Reshaping an antibody against BolA-like protein 3

The target, BolA-like protein 3 from Ascaridoidea: MLRLRLPRLLTANAHRALCSARSQTEGEKRITKLLQKRFPNATTIDVMDVSSGCGSMYQIVVECDDFKGLPKVRQHRMVTDTLKEEIASMHGVVVETSTPK

The starting antibody Fv: VH: EVQLVQSGAEVKKPGESLKISCKGSGYTFTDYWIGWVRQMPGKGLEWMGMIFPGDSNTYYSEKFKVQVTISADKSISTAYLQWSSLKASDTAMYYCARRNPELYNALDYWGQGTLVTVSS VL: DIVMTQTPLSLSVTPGQPASISCRSSQSDDDDDVFPDLHWYLQKPGQSPQLLIYEISNRFSGVPDRFSGSGSGTDFTLKISRVEAEDVGVYYCMQLFKYNYTFGQGTKVEIK

This is the structural model for those sequences.
Amino acid sequence: MLRLRLPRLLTANAHRALCSARSQTEGEKRITKLLQKRFPNATTIDVMDVSSGCGSMYQIVVECDDFKGLPKVRQHRMVTDTLKEEIASMHGVVVETSTPK
Amino acid sequence: EVQLVQSGAEVKKPGESLKISCKGSGYTFTDYWIGWVRQMPGKGLEWMGMIFPGDSNTYYSEKFKVQVTISADKSISTAYLQWSSLKASDTAMYYCARRNPELYNALDYWGQGTLVTVSS
Amino acid sequence: DIVMTQTPLSLSVTPGQPASISCRSSQSDDDDDVFPDLHWYLQKPGQSPQLLIYEISNRFSGVPDRFSGSGSGTDFTLKISRVEAEDVGVYYCMQLFKYNYTFGQGTKVEIK
């Protein structure tokens, strides 16, 4: 089986990716990967650049069973410690944490 | 100080039931998962499963899923490992351990172990 | 199904000399698949396992600084800079994926 689906999928998705690539930045992808590694049990990881792609302001949502039994301040610290290098270059970040329903 | 104290050694015959216990103290028992680990004589460590006593949510490794029942009684800060019908191959040391999500889910404190001997 | 392979399985060390234990995960090195939630435990003779190193390189409370961990991807190493008599026992690496812990086979460290 030849692996040619990327060029064909990229042609169809390249049009959509150009429209949506502006909304999923390299910063969003990097932060998402870091959080996925830290929270492999997470049911939700949502990272949004709220500075119009400038990378200076983020909203981060993490939903994970690992937060059970922890007060919010410790839950948030688990997230911010994971991202301390990234946060050092931001003007602001909003972190929301929860346990799955 | 955090302690996990397990019930004493057991000598059983094949086909008998057994329930062993792990009592946690020195921390809020309902805030941490408790796991069970088997060590057969002369062998390494094997993960069995775990429970969150706060809501009784329970996970089993695939190997042990139908062989044991994991439970907890949060009113007395105690987790349990239970067999309905023991086999000679269940002869082993059984440990309980506490899972700490702030330490990347490492098992930070362990019980002293419960030796279970099943012989015909 | 993750397999954790330790080498060597047995190690005999002169007191005061270094020791090194390797741990390899069978899990792929893809960004989406493998997490380095790798921990090290020591089981001294006749005792319960005890946490030594969590998340590759962090020493647990009370663990002497002669113990160090390193590694990335699928290859991890525990080092003891100077082995002491109290360090004898079986060392296990352990990797967590979601709710399943997988232990290596163990490395028995003895004093010769």
């Amino acid at each position: 089986m030849l692996r040619l689906r990327l060029p064909r999928l990229l042609t169809a998705n390249a049009h959509r990716a150009l429209c949506s690539a502006r909304s999923q930045t390299e910063g969003e992808k990097r932060i998402t990967k870091l959080l996925q590694k830290r929270f492999p049990n997470a049911t939700t990881i949502d990272v949004m650049d709220v500075s119009s792609g400038c990378g200076s302001m983020y909203q981060i949502v993490v939903e994970c069973d690992d937060f059970k039994g922890l007060p919010k301040v410790r839950q948030h610290r688990m997230v911010t410690d994971t991202l301390k290098e990234e946060i050092a270059s931001m003007h602001g970040v909003v972190v929301e944490t929860s346990t799955p329903k | 100080e955090v302690q996990l104290v397990q019930s004493g050694a057991e000598v059983k015959k094949p086909g008998e039931s057994l329930k062993i216990s792990c009592k946690g103290s020195g921390y809020t028992f309902t805030d941490y998962w408790i796991g069970w680990v088997r060590q057969m004589p002369g062998k390494g460590l094997e993960w069995m499963g775990m429970i969150f006593p706060g809501d009784s949510n329970t996970y089993y490794s695939e190997k042990f899923k139908v062989q044991v029942t994991i439970s907890a009684d949060k009113s007395i800060s105690t987790a349990y490992l239970q067999w309905s019908s023991l086999k000679a191959s269940d002869t082993a040391m059984y440990y309980c351990a506490r899972r700490n999500p702030e330490l990347y889910n490492a098992l930070d404190y362990w019980g002293q172990g419960t030796l279970v001997t099943v012989s015909s | 199904d993750i397999v954790m392979t330790q080498t060597p399985l047995s190690l005999s060390v002169t007191p005061g000399q270094p020791a090194s234990i390797s741990c390899r995960s069978s899990q792929s090195d893809d960004d989406d698949d493998v997490f380095p939630d790798l921990h090290w435990y020591l089981q001294k003779p006749g005792q319960s396992p005890q946490l030594l190193i969590y998340e590759i390189s962090n020493r647990f409370s009370g663990v002497p600084d002669r113990f160090s961990g390193s590694g990335s991807g699928t290859d991890f190493t525990l080092k003891i800079s100077r082995v002491e008599a109290e360090d004898v026992g079986v060392y296990y690496c352990m990797q967590l994926f979601k709710y399943n812990y997988t232990f290596g086979q163990g490395t028995k460290v003895e004093i010769k």

The site is a charged patch of helices and loops. Heavy-chain Asp55, Arg99 and Glu102 form salt bridges with target Lys68, Asp66 and Arg74, respectively, while the light chain meets target Gln36, Lys37, Asn41 and Asp65. Numbering is sequential along each chain. Every structure and outcome here is computed, and none is measured.

Do heavy-chain F52R and P101A leave binding intact? Result: No, predicted binding falls sharply from the start. Phe52 originally rests against target Lys68, while Pro101 touches target Asp66 and makes a backbone hydrogen bond to Arg38. The variant has no reliable pose, though arginine beside a lysine suggests repulsion.

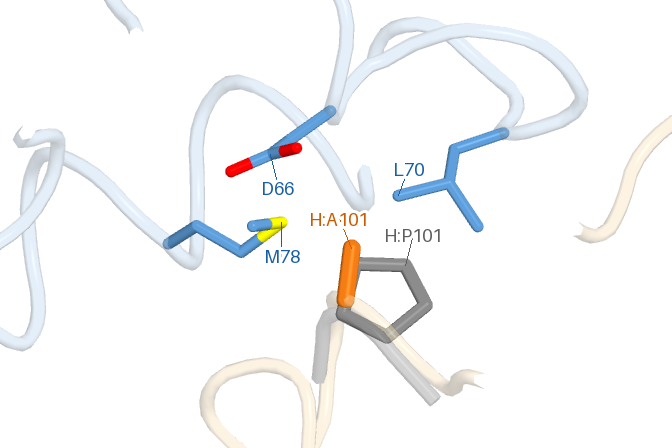
Heavy-chain P101A, old side chain gray and new orange, with target Asp66, Leu70 and Met78 in blue. These views use one predicted model apiece and draw its polar contacts as dashes; the text counts only contacts that most of the models share.

Is binding preserved, improved or reduced following heavy-chain E102W and light-chain F35I? Result: Greatly reduced, in the prediction. Glu102 lies against target Leu70 and Met78, and Phe35 against Gln36 and Lys37. The new contacts are uncertain, but tryptophan cannot keep the salt bridge to target Arg74.

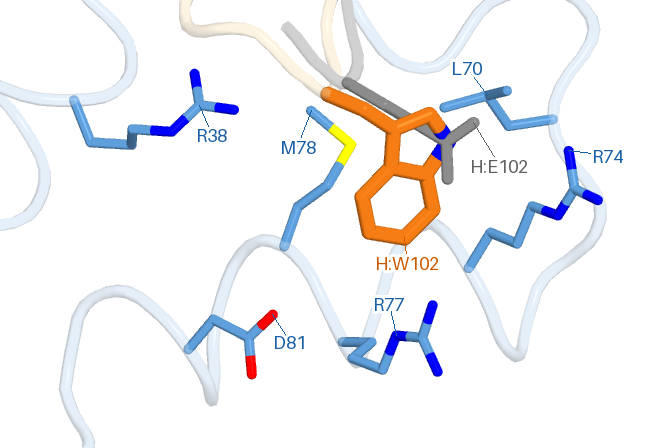
Heavy-chain E102W with target Leu70, Arg74 and Met78.

Is a variant with heavy-chain D55K and light-chain F35G expected to keep, gain or lose binding? Result: Likely to lose heavily. No dependable pose emerges. Reversing the charge opposite target Lys68 and removing the ring beside Gln36 could both contribute.

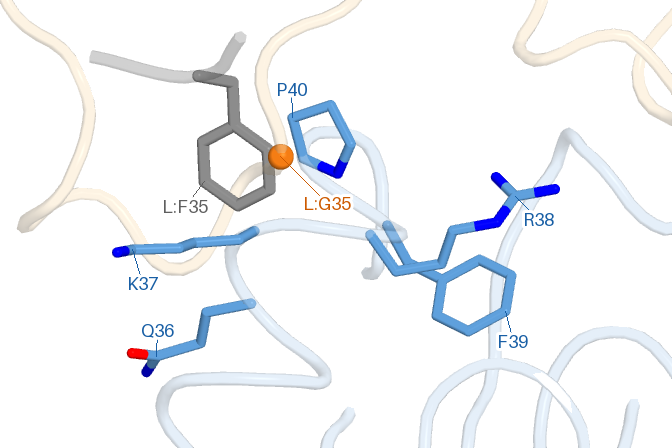
Light-chain F35G, overlaid on the earlier pose, with target Gln36 and Lys37.

Do heavy-chain D31T and P101W gain or lose affinity relative to the running best? Result: They lose predicted affinity. Asp31 normally touches target Gly69, and Pro101 sits against Asp66. Tryptophan may crowd that spot, although the variant cannot be placed confidently.

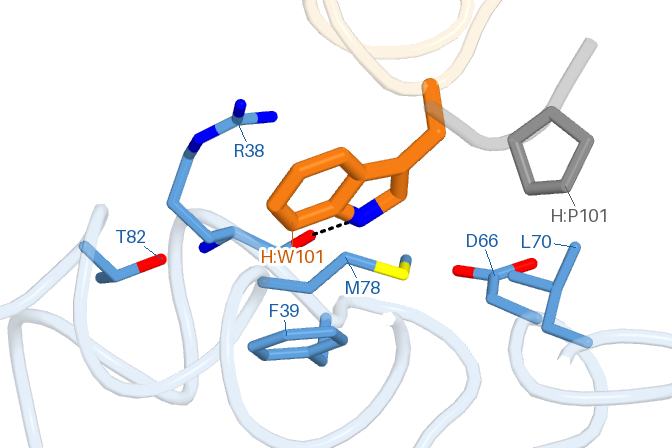
Heavy-chain P101W with target Arg38, Asp66 and Met78.

Does binding survive heavy-chain E102G and Y104N with light-chain Y99R? Result: No, modelled binding is badly impaired. The replacements remove the acid facing target Arg74, the ring against Arg38 and the tyrosine that hydrogen-bonds to Asp65. Where the variant sits is unclear.

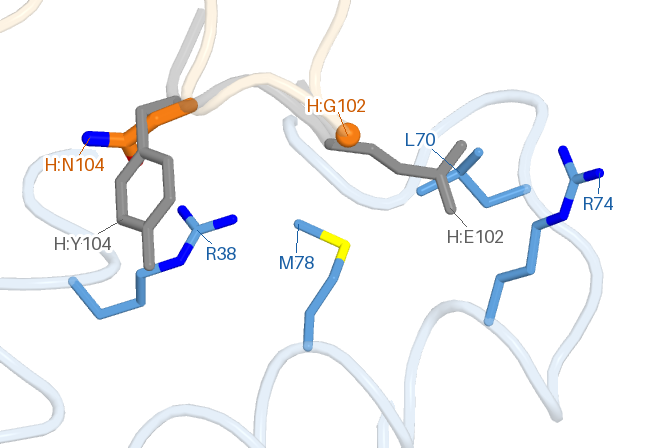
Heavy-chain E102G and Y104N, overlaid on the earlier pose, with target Arg38 and Arg74.

What happens to binding following heavy-chain D31P and R99L? Result: A large predicted reduction. The pose is unresolved, but leucine cannot replace arginine's salt bridge to target Asp66, and proline may distort the loop beside Gly69.

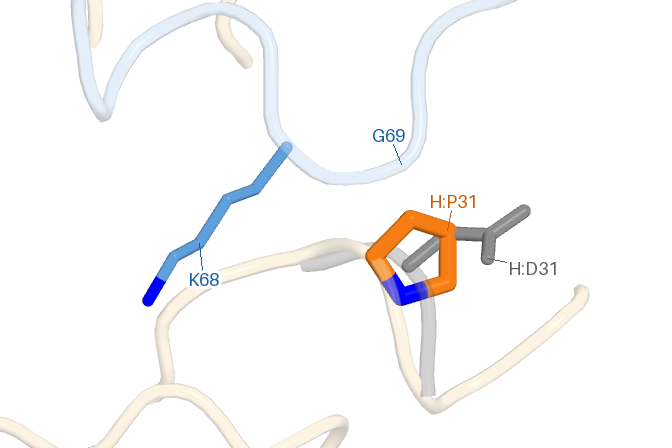
Heavy-chain D31P, overlaid on the earlier pose, with target Lys68 and Gly69.

Should light-chain F35R and D37S keep, gain or lose binding? Result: Likely to gain, making this the running best. Arg35 keeps contact with target Lys37, despite their like charges, but no longer lies against Gln36. Asp37 grazes target Lys37 and Pro40, whereas serine has no steady partner. These contacts do not explain the gain.

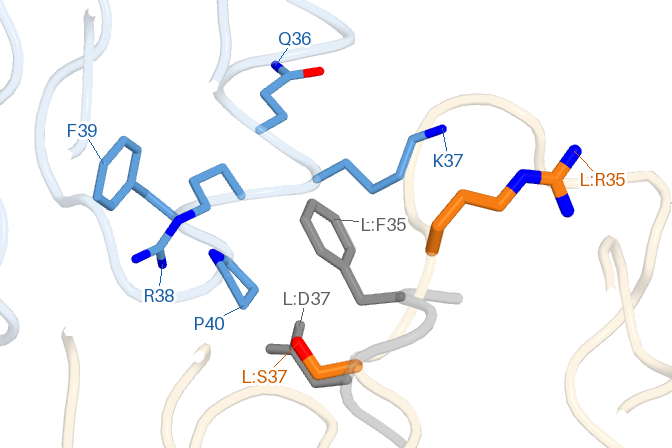
Light-chain F35R and D37S with target Gln36, Lys37 and Pro40.

Does affinity rise or fall with heavy-chain Y104R and light-chain R35F and Y99H? Result: Computed affinity falls steeply. Tyr104 rests on target Arg38, which might repel an arginine, and histidine may fit less well than Tyr99 against target Asn41 and Asp65. No trustworthy pose confirms either idea.

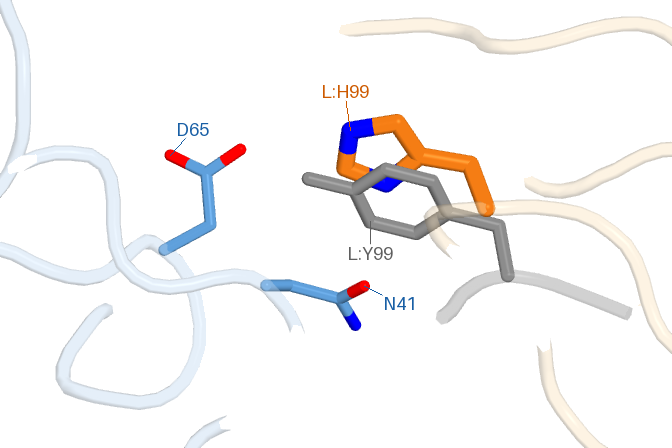
Light-chain Y99H with target Asn41 and Asp65.

Do heavy-chain N105M and light-chain R35F and Y99H leave binding intact? Result: No, predicted binding is much weaker. Methionine cannot reproduce Asn105's hydrogen bond to target Asp66. However, the pose is uncertain, and the light-chain replacements shared with the previous variant are also suspects.

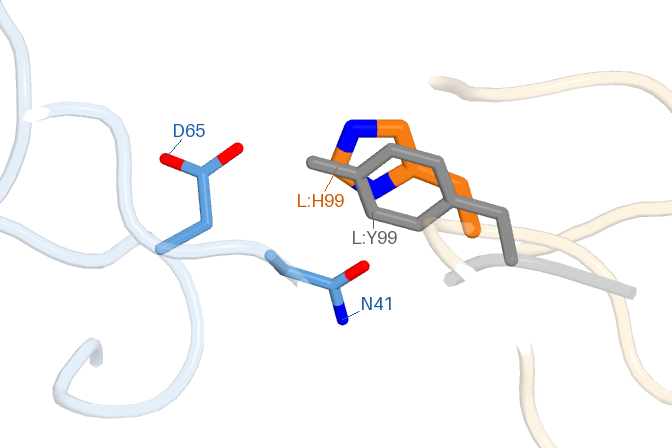
Light-chain Y99H beside target Asn41 and Asp65.

Is binding preserved, improved or reduced following heavy-chain N105G and light-chain R35F and K98P? Result: Predicted to improve, so these join light-chain Ser37 in the running best. Gly105 gives up the hydrogen bond to target Asp66, Pro98 loses the backbone bond to Asn41, and Phe35 only brushes Lys37. Meanwhile, heavy-chain Trp33 settles against target Asp65, so a shift in fit may outweigh the losses.

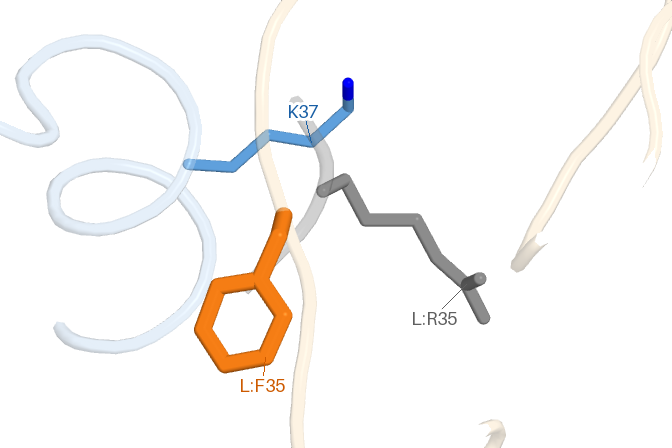
Light-chain R35F with target Lys37.

Are heavy-chain Y104R and light-chain Y99H now expected to keep, gain or lose binding? Result: Likely to lose a great deal. His99 retains the hydrogen bonds to target Asn41 and Asp65 but packs less against Asp65. Arg104 still meets target Arg38, now bringing positive charges together. Repulsion and poorer packing are both plausible causes.

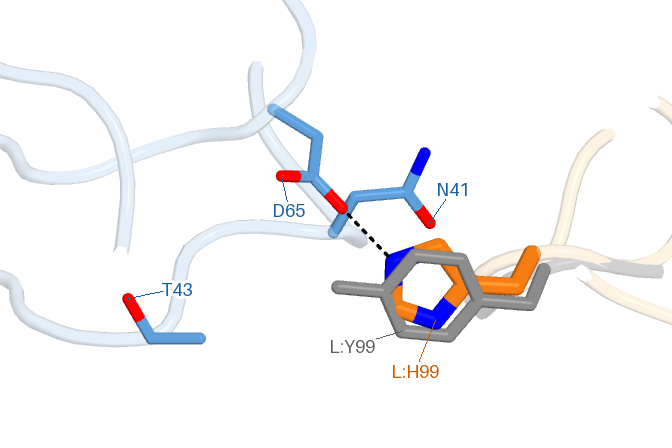
Light-chain Y99H with target Asn41, Thr43 and Asp65.

Do light-chain D31E and L96I gain or lose affinity? Result: Neither, as predicted affinity is about the same, and the running best stands. Neither acid at position 31 steadily touches the target, and isoleucine loosens leucine's contact with target Pro40. These conservative replacements appear tolerated.

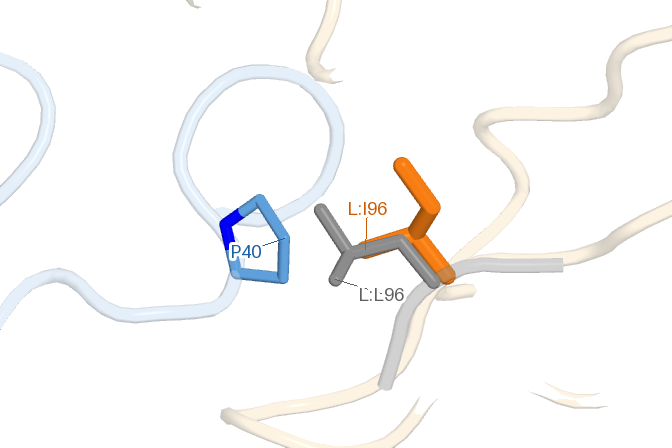
Light-chain L96I with target Pro40.

Does binding hold with heavy-chain N57D and light-chain V34D? Result: No, it is predicted to suffer severely. Asn57 only skims target Asp65 and Lys68. Aspartate gains a salt bridge to the lysine but also approaches the acid, which may cancel the benefit. Position 34 loses its faint contact with target Lys37, and light-chain Tyr99 its backbone hydrogen bond to Asn41.

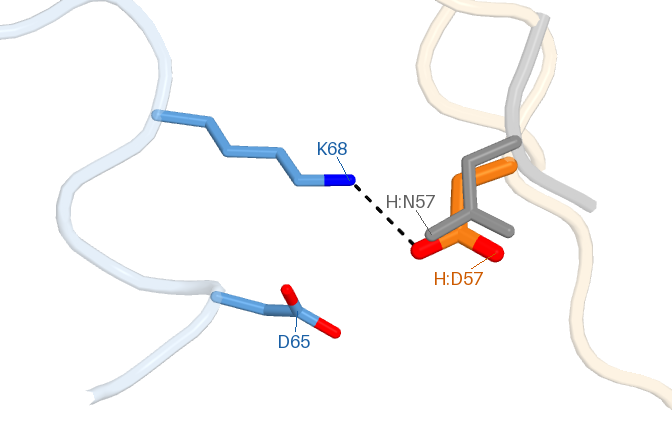
Heavy-chain N57D with target Asp65 and Lys68.

How does binding respond to light-chain S37F and P98G? Result: Predicted to improve, and both enter the running best. Where serine grazes target Lys37, Phe37 lies against Arg38 and Pro40, whose flat and nonpolar surfaces suit a ring. Gly98 restores that position's backbone hydrogen bond to target Asn41. Together they seem to outweigh losing light-chain Tyr99's backbone bond to Asn41 and heavy-chain Trp33's contact with Asp65.

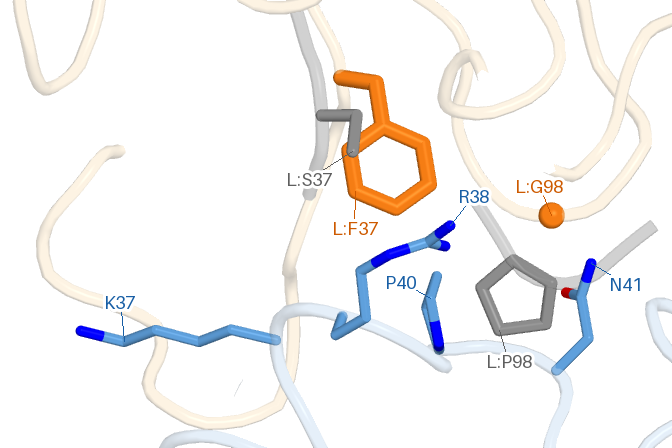
Light-chain S37F and P98G with target Arg38, Pro40 and Asn41.

Should heavy-chain D55Y and P101A with light-chain F35I keep, gain or lose binding? Result: Likely to lose substantially. No reliable pose is found. Tyrosine lacks the charge to pair with target Lys68, and the other replacements may weaken packing at target Asp66, Gln36 and Lys37.

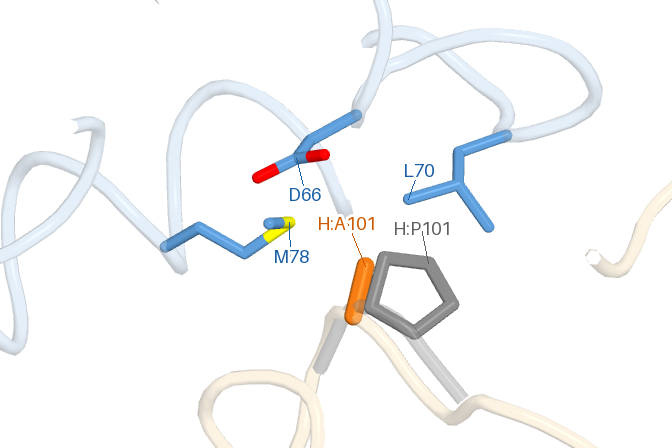
Heavy-chain P101A with target Asp66, Leu70 and Met78.

Do light-chain D32G and F37Y raise or lower affinity? Result: They lower predicted affinity. Position 32 brushes target Lys33 either way. Tyr37 stays against target Pro40 but trades packing on Arg38 for hydrogen bonds to its side chain and backbone. These may not repay stripping water from the hydroxyl, or glycine may loosen the loop.

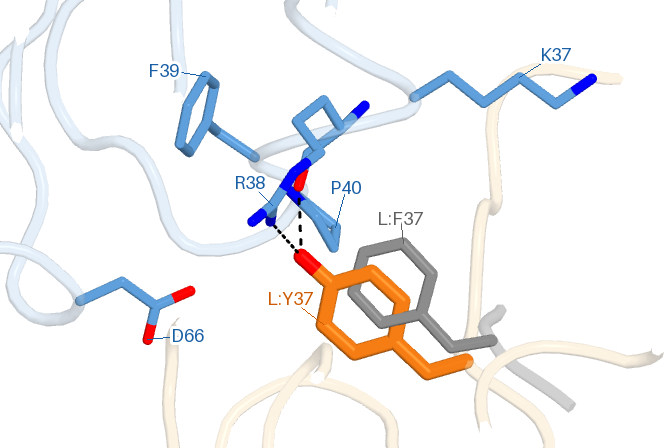
Light-chain F37Y with target Arg38 and Pro40.

Do heavy-chain E102D and light-chain F35H and F37W leave binding intact? Result: No, modelled binding drops sharply. The new contacts are uncertain. Aspartate may be too short to reach target Arg74, and the new rings may fit the target's Gln36 to Pro40 stretch less well than the phenylalanines.

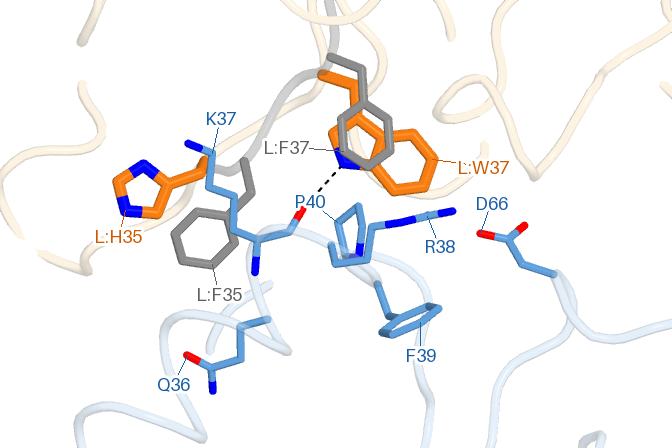
Light-chain F37W and F35H with target Gln36, Lys37, Arg38 and Pro40.

Is binding preserved, improved or reduced following heavy-chain R99L and light-chain F37E? Result: Greatly reduced, by prediction. The variant has no convincing pose, plausibly because it removes both the salt bridge to target Asp66 and the ring against Arg38 and Pro40.

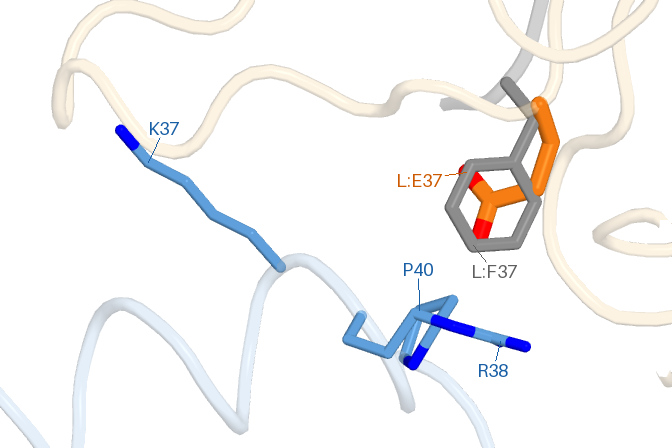
Light-chain F37E, overlaid on the earlier pose, with target Lys37, Arg38 and Pro40.

The overall best design carries heavy-chain N105G and light-chain D37F and K98G, and is predicted to bind far better than the start.

Its sequence: VH: EVQLVQSGAEVKKPGESLKISCKGSGYTFTDYWIGWVRQMPGKGLEWMGMIFPGDSNTYYSEKFKVQVTISADKSISTAYLQWSSLKASDTAMYYCARRNPELYGALDYWGQGTLVTVSS VL: DIVMTQTPLSLSVTPGQPASISCRSSQSDDDDDVFPFLHWYLQKPGQSPQLLIYEISNRFSGVPDRFSGSGSGTDFTLKISRVEAEDVGVYYCMQLFGYNYTFGQGTKVEIK

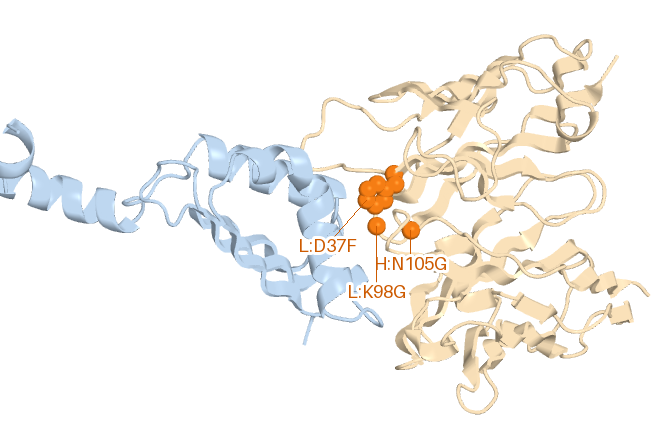
The whole final complex, target pale blue and binder pale orange, with side chains that differ from the start as orange spheres.

The predictions favor matched charges on the heavy chain: Asp55 for target Lys68, Arg99 for Asp66 and the long acid Glu102 for Arg74. Around them, heavy-chain Asp31 meets target Gly69, Pro101 meets Asp66 and Arg38, and the rings of Phe52 and Tyr104 cover Lys68 and Arg38. Heavy-chain position 105 can do without a side chain.

On the light chain, they favor phenylalanines at 35 and 37 along target Gln36 to Pro40, glycine at 98 with its backbone bonded to target Asn41, and tyrosine at 99 for Asn41 and Asp65. Because replacements come in groups, each preference is an inference. The predictions argue against breaking the salt bridges, replacing heavy-chain Pro101, putting arginine at heavy-chain 104 or an acid at heavy-chain 57, and exchanging light-chain Phe37 for something larger or more polar.